Scientist: The target is a bacterial BlaI/MecI/CopY family transcriptional regulator: MNTKSSTHPELTETELEVMKTLWSQGESSAREAHERLAHRLGWAYTTSRTTLDRMVDKGLVERRSSHGLYLYDAAVSRPVGLAGLVQRLAGRVLEVEASRVVSLFTEGLELSAEEVAELEALIEESEP

The starting binder is a 64-residue minibinder: SRRLRKARRRYRESRRHYRALRRRIDAADEGDVSEDDYFLLRLLRDNIQRTYVYIVEEEEREAQ

Folding the sequences together gives this model.
Amino acid sequence: MNTKSSTHPELTETELEVMKTLWSQGESSAREAHERLAHRLGWAYTTSRTTLDRMVDKGLVERRSSHGLYLYDAAVSRPVGLAGLVQRLAGRVLEVEASRVVSLFTEGLELSAEEVAELEALIEESEP
Amino acid sequence: SRRLRKARRRYRESRRHYRALRRRIDAADEGDVSEDDYFLLRLLRDNIQRTYVYIVEEEEREAQ
Repeated sequence: MNTKSSTHPELTETELEVMKTLWSQGESSAREAHERLAHRLGWAYTTSRTTLDRMVDKGLVERRSSHGLYLYDAAVSRPVGLAGLVQRLAGRVLEVEASRVVSLFTEGLELSAEEVAELEALIEESEP
Repeated sequence: SRRLRKARRRYRESRRHYRALRRRIDAADEGDVSEDDYFLLRLLRDNIQRTYVYIVEEEEREAQ
């Protein structure tokens, strides 16, 4: 396998949907996260559970035990989680600056003005 | 209104980007299209749809 080459988390589309669920509703049991993911994506419970646990292994999600249940929460903020994805996607359309790609997410993710500013700063720090 | 003009500009820009990306995907060899390309296409489509709805609703409000 190649060595790690990215300085930002690299969310896949699937991982983004899980993060959106956790960022929106906060710390959740696997069942609670699954209810939103099943509604949005049609996932079986085992798919939701497996994906959550893989994202814990990748450091994107934190898991803790509470009263006999595992609870999951986002390990990265919205700006941190999105920065690498925005940069990756911006390279796919020749006439699109990263700031335009940011706007595609801000309308769908309810980012605050502060979060948008942080995301834009992270993207600018990474550009040559 | 200025907000409506901004929304119309964003709508046209998103449609232009969608078409450009679609043309690139259509012209590429099968193995040269990544999942990120399809993901971006879906993001643009969703933005186009949301922006269209906003424009229609805002035009109705301004007509009252």

Where do they meet?

Colleague: The site includes the target's helical Glu13, Leu16, Leu85, Arg88, Leu89, Arg92, Val93, Leu94, Val101, Leu104 and Phe105, with Thr12, Glu95 and Glu107 in loops. The binder presents two helices; positions discussed up to 24 lie in the first, and those from 36 onward in the second. All structures and outcomes here are computed predictions, not measurements.

Scientist: Suppose K6R were introduced into the binder. What would happen to its binding?

Colleague: Probably little change. Neither lysine nor arginine keeps a steady hold on the target there, and the charge is the same. The starting design remains the current lead.

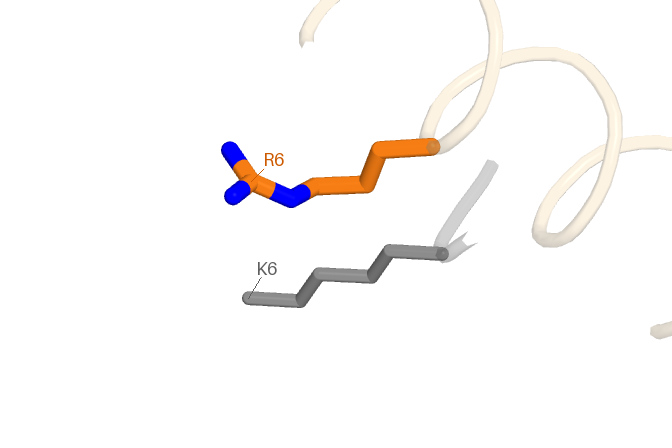
K6R has no target residue near enough to draw; close-ups show old side chains in gray, new ones in orange and target residues in blue. Dashes in these pictures mark polar contacts in a single prediction; only those that persist from model to model count as bonds in the text.

Scientist: Does R24Q/L43A hurt binding?

Colleague: Yes, it is predicted to. Binder Arg24 hydrogen-bonds to the backbone of target Arg92, while Leu43 rests against target Leu104 and Phe105. Both replacements are shorter, and the variant has no reliable placement, so either could be responsible. Neither is kept.

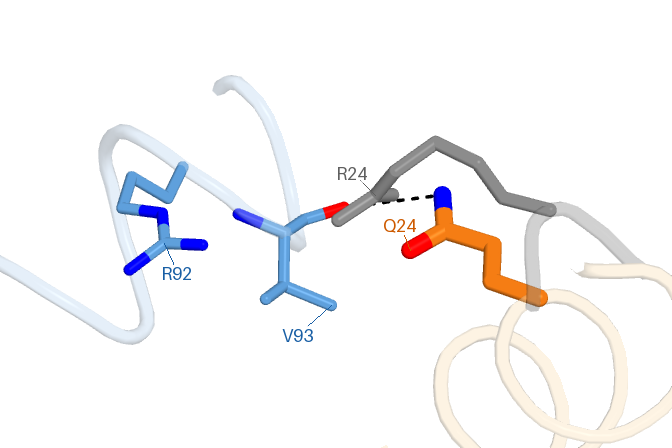
R24Q beside target Arg92 and Val93.

Scientist: So if I introduce K6R/H17Y/F39M, does binding go down?

Colleague: Yes, predicted binding drops, and the set is discarded. Binder His17 lies against target Val93, Glu95 and Val96, and Phe39 against target Glu13 and Leu85. Flexible methionine may replace that ring poorly, but the new pose is uncertain and the edits can't be separated.

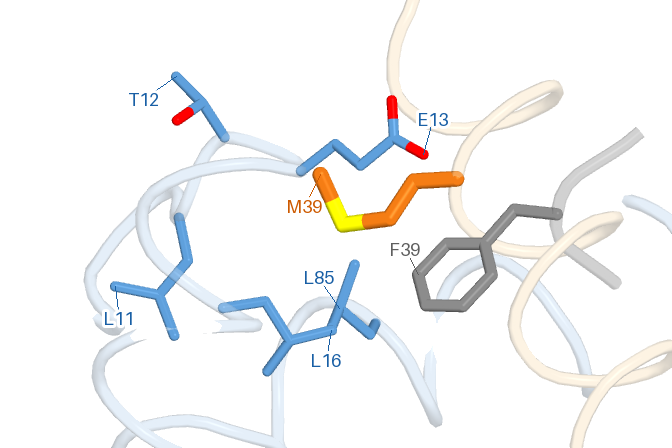
F39M with target Leu11, Thr12, Glu13, Leu16 and Leu85.

Scientist: Is R42S likely to hurt the interaction?

Colleague: Yes, it likely does. Binder Arg42 forms a salt bridge with target Glu13, which short, neutral serine cannot reproduce. No dependable pose emerges, but the lost charge pair is a plausible cause. Arg42 stays.

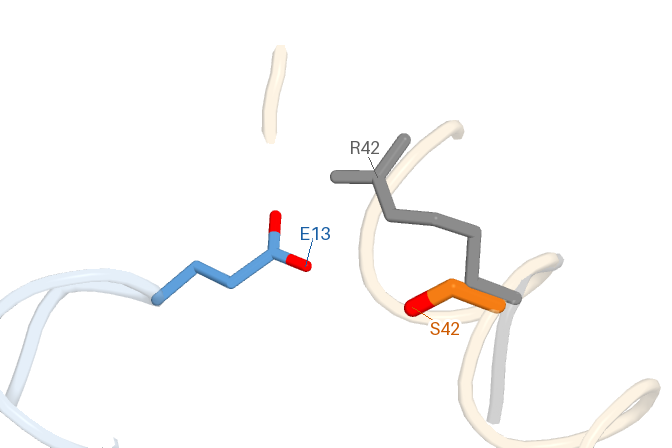
R42S beside target Glu13.

Scientist: Suppose the edit were D36W. What would happen?

Colleague: Binding would probably weaken. Binder Asp36 sits against target Arg88, Leu89 and Arg92, making a salt bridge with Arg88. Tryptophan removes the charge and adds bulk, either of which could explain why the model can't settle the complex. Asp36 stays.

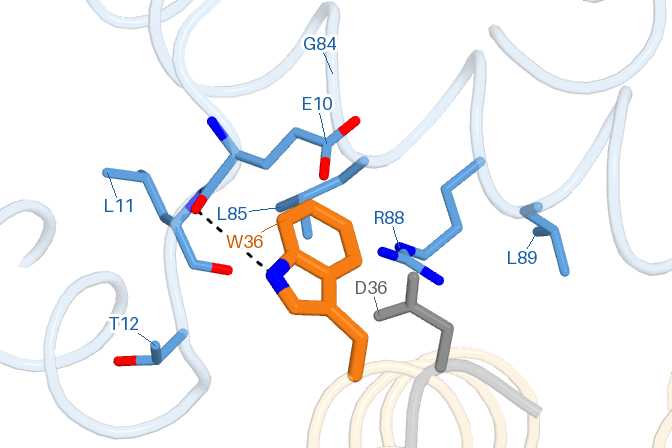
D36W with nearby target residues including Leu85, Arg88 and Leu89.

Scientist: Does S14N/H17Y/D37S hurt binding?

Colleague: No, it is predicted to help, and the pose shifts. Binder Ser14 only grazes target Arg100, whereas Asn14 meets Leu104. Tyr17 trades histidine's contacts for target Leu94, Val101 and Leu104, a hydrophobic patch that should suit its larger ring. Ser37 gives up the salt bridge to target Arg92 and just brushes Val93.

Binder Arg10 also moves from the like-charged target Arg100 to Glu107, and binder Arg24 switches its hydrogen bond to the target's Val93 backbone. H17Y appeared in a losing set earlier, so no single edit earns the credit. This becomes the current lead.

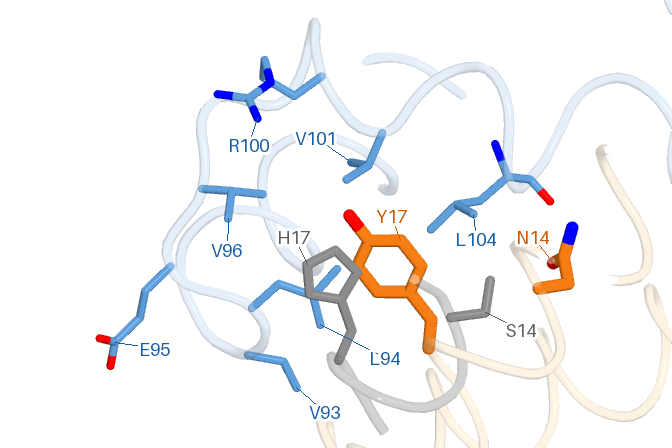
H17Y and S14N with target residues including Leu94, Arg100, Val101 and Leu104.

Scientist: If I add F39N/R42Y, does binding go down?

Colleague: Yes, it drops sharply in the prediction. Binder Phe39 now nestles among target Thr12, Glu13, Leu16 and Leu85, and Arg42 still pairs with Glu13. Losing both the hydrophobic ring and the positive charge may explain why no convincing pose remains. The pair is rejected.

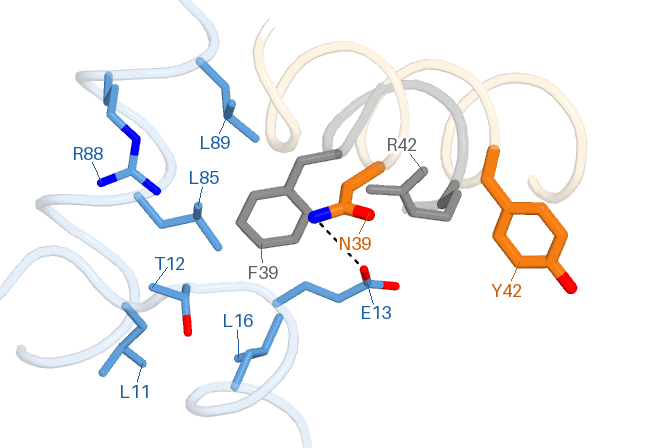
F39N and R42Y with target residues including Thr12, Glu13, Leu16 and Leu85.

Scientist: Is D36E/S37A/D46N likely to hurt the interaction?

Colleague: Yes, likely by a lot. Binder Asp36 bridges to target Arg88 and Arg92, Ser37 skims Val93, and Asp46 sits near the like-charged target Glu17. Glutamate keeps the charge and asparagine should ease repulsion, so these contacts don't readily explain the loss. Glutamate's extra length is one suspect, but the pose is unresolved. None is kept.

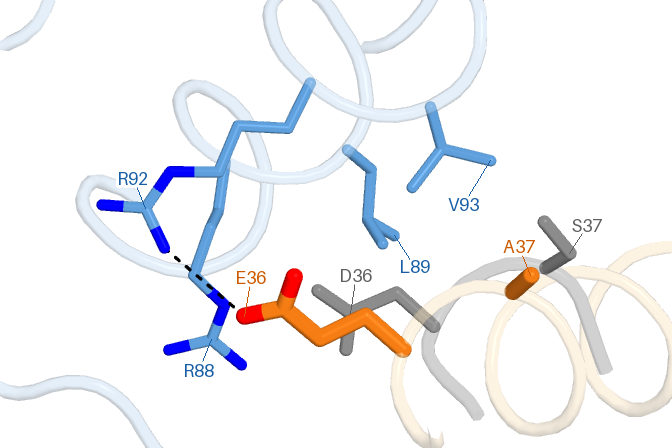
D36E and S37A with target Arg88, Leu89, Arg92 and Val93.

Scientist: Suppose L21E/S37R were introduced. What then?

Colleague: Binding would probably weaken greatly. Binder Leu21 covers target Val93, which Ser37 touches lightly. The edits bring charges to that nonpolar spot, and arginine might also repel target Arg92, though no trustworthy pose shows this. Both are dropped.

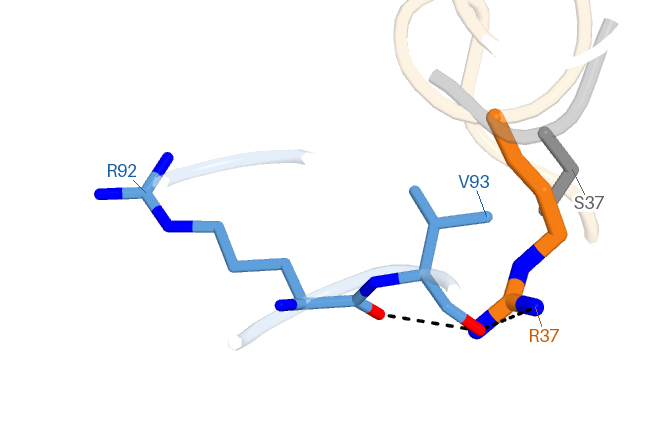
S37R beside target Arg92 and Val93.

Scientist: Does E13Q/L40K/R42I hurt binding?

Colleague: Yes, severely, by prediction. The binder's own Glu13 touches target Leu104, Leu40 sits among target Leu89, Val93, Leu94 and Phe105, and Arg42 pairs with target Glu13. Burying lysine and losing the salt bridge could both be costly, but the variant can't be placed reliably. The current lead stands.

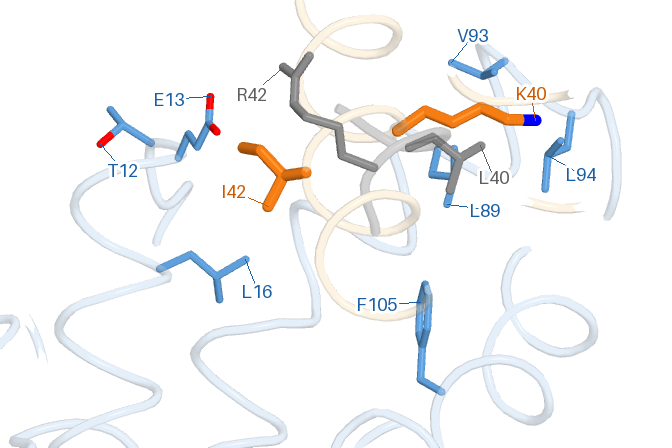
L40K and R42I with target residues including Glu13, Leu89, Val93, Leu94 and Phe105.

Scientist: So with L21N, does binding go down?

Colleague: Yes, modelled binding drops. Binder Leu21 presses against target Val93, while asparagine hardly reaches it. A shorter, polar side chain presumably covers valine poorly, so leucine stays.

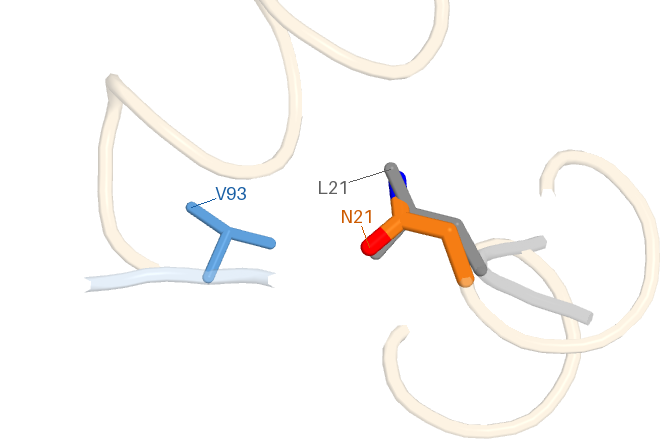
L21N beside target Val93.

Scientist: Is N14K/L21F likely to hurt the interaction?

Colleague: Yes, it likely hurts badly. Binder Asn14 contacts target Leu104, and Leu21 contacts Val93. Lysine brings charge toward a leucine, and phenylalanine, though hydrophobic, may be too bulky. With no firm pose, either could be at fault, and neither carries forward.

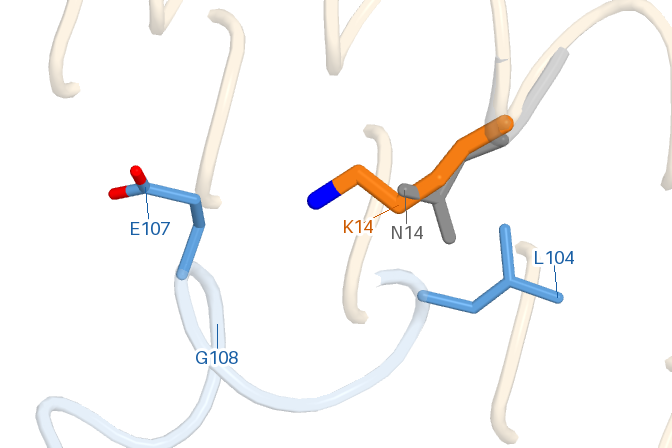
N14K, laid onto the earlier design's pose, with target Leu104, Glu107 and Gly108.

Scientist: Suppose F39V were introduced. What would happen?

Colleague: Binding would probably weaken a great deal. Binder Phe39 spans target Thr12, Glu13, Leu16 and Leu85, and the valine variant finds no clear placement. Valine is hydrophobic too, so size and shape seem to matter, although its poorer fit in helices may contribute. Phe39 stays.

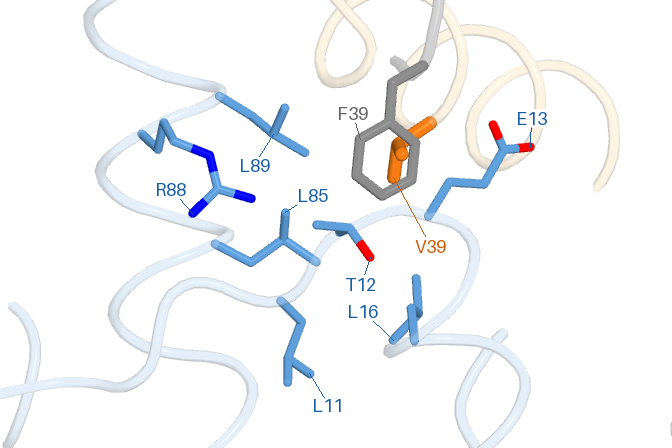
F39V with target residues including Thr12, Glu13, Leu16 and Leu85.

Scientist: Does E13L hurt binding?

Colleague: No, it is predicted to help. Binder position 13 lies against target Leu104 before and after, and leucine is probably a better partner for it than charged glutamate. Elsewhere, binder Phe39 gains target Leu89, and binder Asn47 and Thr51 engage Glu107 as Arg10 lets go. This is now the current lead.

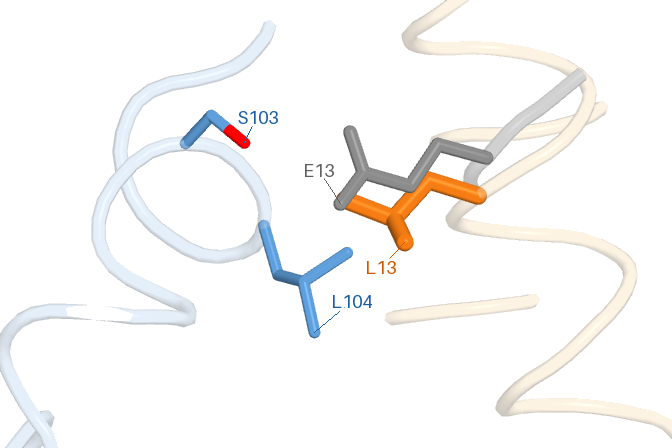
E13L beside target Ser103 and Leu104.

Scientist: If I introduce R45A, does binding go down?

Colleague: No, predicted binding holds steady. Binder position 45 makes no lasting target contact with either side chain, so there seems little to lose. The edit isn't kept.

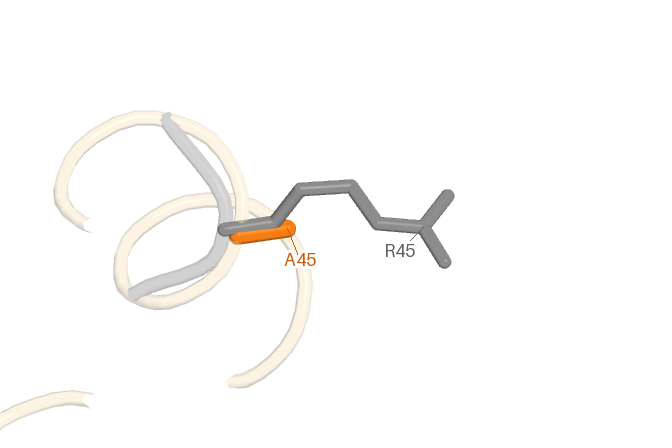
R45A, with no target residue near enough to draw.

Scientist: Is L44V likely to hurt the interaction?

Colleague: Yes, it likely does. Binder Leu44 reaches target Leu104, and the shorter valine loses that contact. Binder Leu13, Leu21 and Thr51 also lose contacts, suggesting that Leu44 helps seat both helices. It stays.

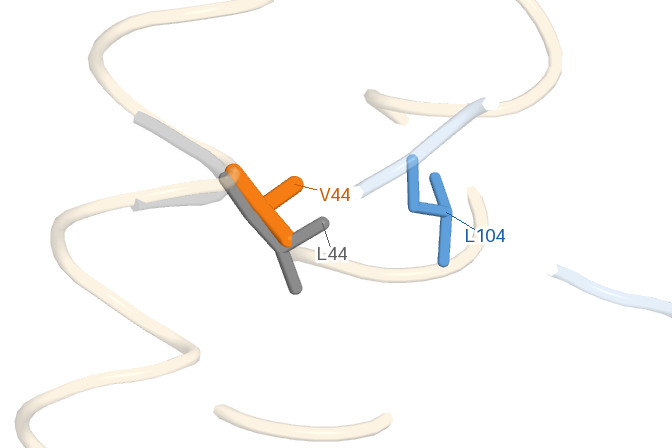
L44V beside target Leu104.

Scientist: Suppose T51L were introduced. What would happen?

Colleague: Binding would likely improve. Binder Thr51 hydrogen-bonds to target Glu107, whereas leucine simply lies against it. An exposed hydrogen bond competes with water and may be worth little, while leucine can cover glutamate's carbon atoms and generally favors helices. T51L joins the current lead.

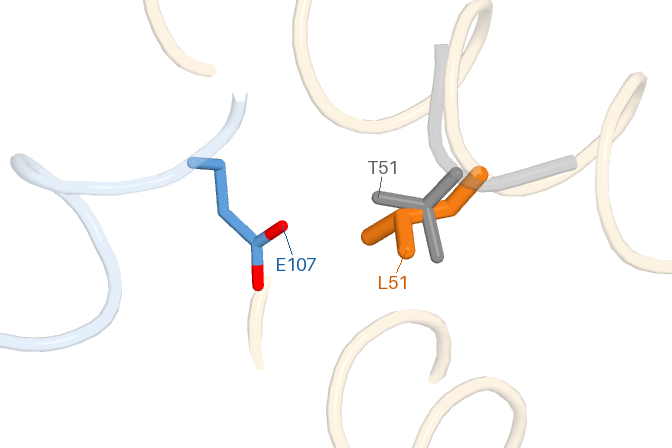
T51L beside target Glu107.

Scientist: Does R24K/Y54E hurt binding?

Colleague: No, it should help. Binder Lys24 keeps arginine's hydrogen bond to the target's Val93 backbone and adds a salt bridge with Glu95. Binder Tyr54 has no steady contact, and Glu54 comes near the like-charged target Glu107. The salt bridge is the more obvious explanation, but neither edit is tested alone. Both carry forward.

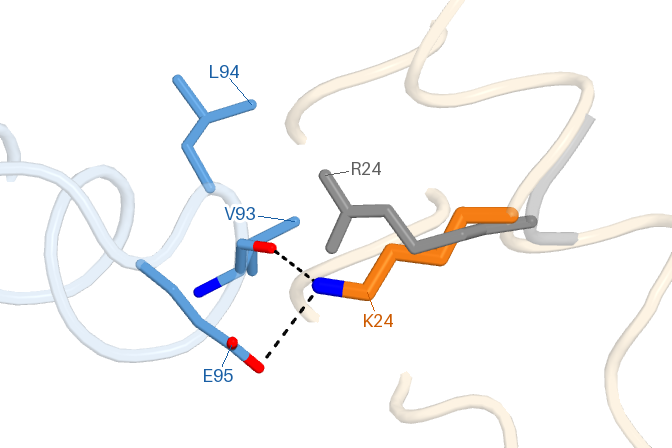
R24K with target Val93, Leu94 and Glu95.

Scientist: Which design comes out best overall?

Colleague: The one carrying E13L/S14N/H17Y/R24K/D37S/T51L/Y54E. It is predicted to bind far better than the start, with a confidently modelled interface: SRRLRKARRRYRLNRRYYRALRRKIDAADEGDVSEDSYFLLRLLRDNIQRLYVEIVEEEEREAQ

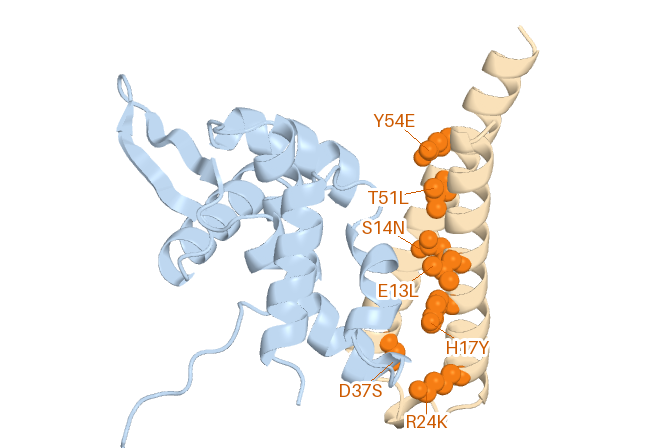
The whole final complex, with the target pale blue, the binder pale orange and side chains that differ from the start as orange spheres.

Scientist: What does this target want from a binder?

Colleague: The predictions favor a closely fitted hydrophobic center. That means a large ring at binder position 39 against target Leu16, Leu85 and Leu89, and leucines at 13 and 44 against target Leu104 and at 21 against Val93. Leu40, Leu43 and Tyr17 complete the cover of target Leu94, Val101 and Phe105, though none is tested alone.

Around that center, they favor binder Asp36 facing target Arg88, Arg42 facing target Glu13, and Leu51 against target Glu107, with Lys24 plausibly helping at target Glu95. Avoid shrinking the central side chains, making them polar or charged, or removing the charges at 36 and 42. Binder positions 6 and 45 appear to matter little.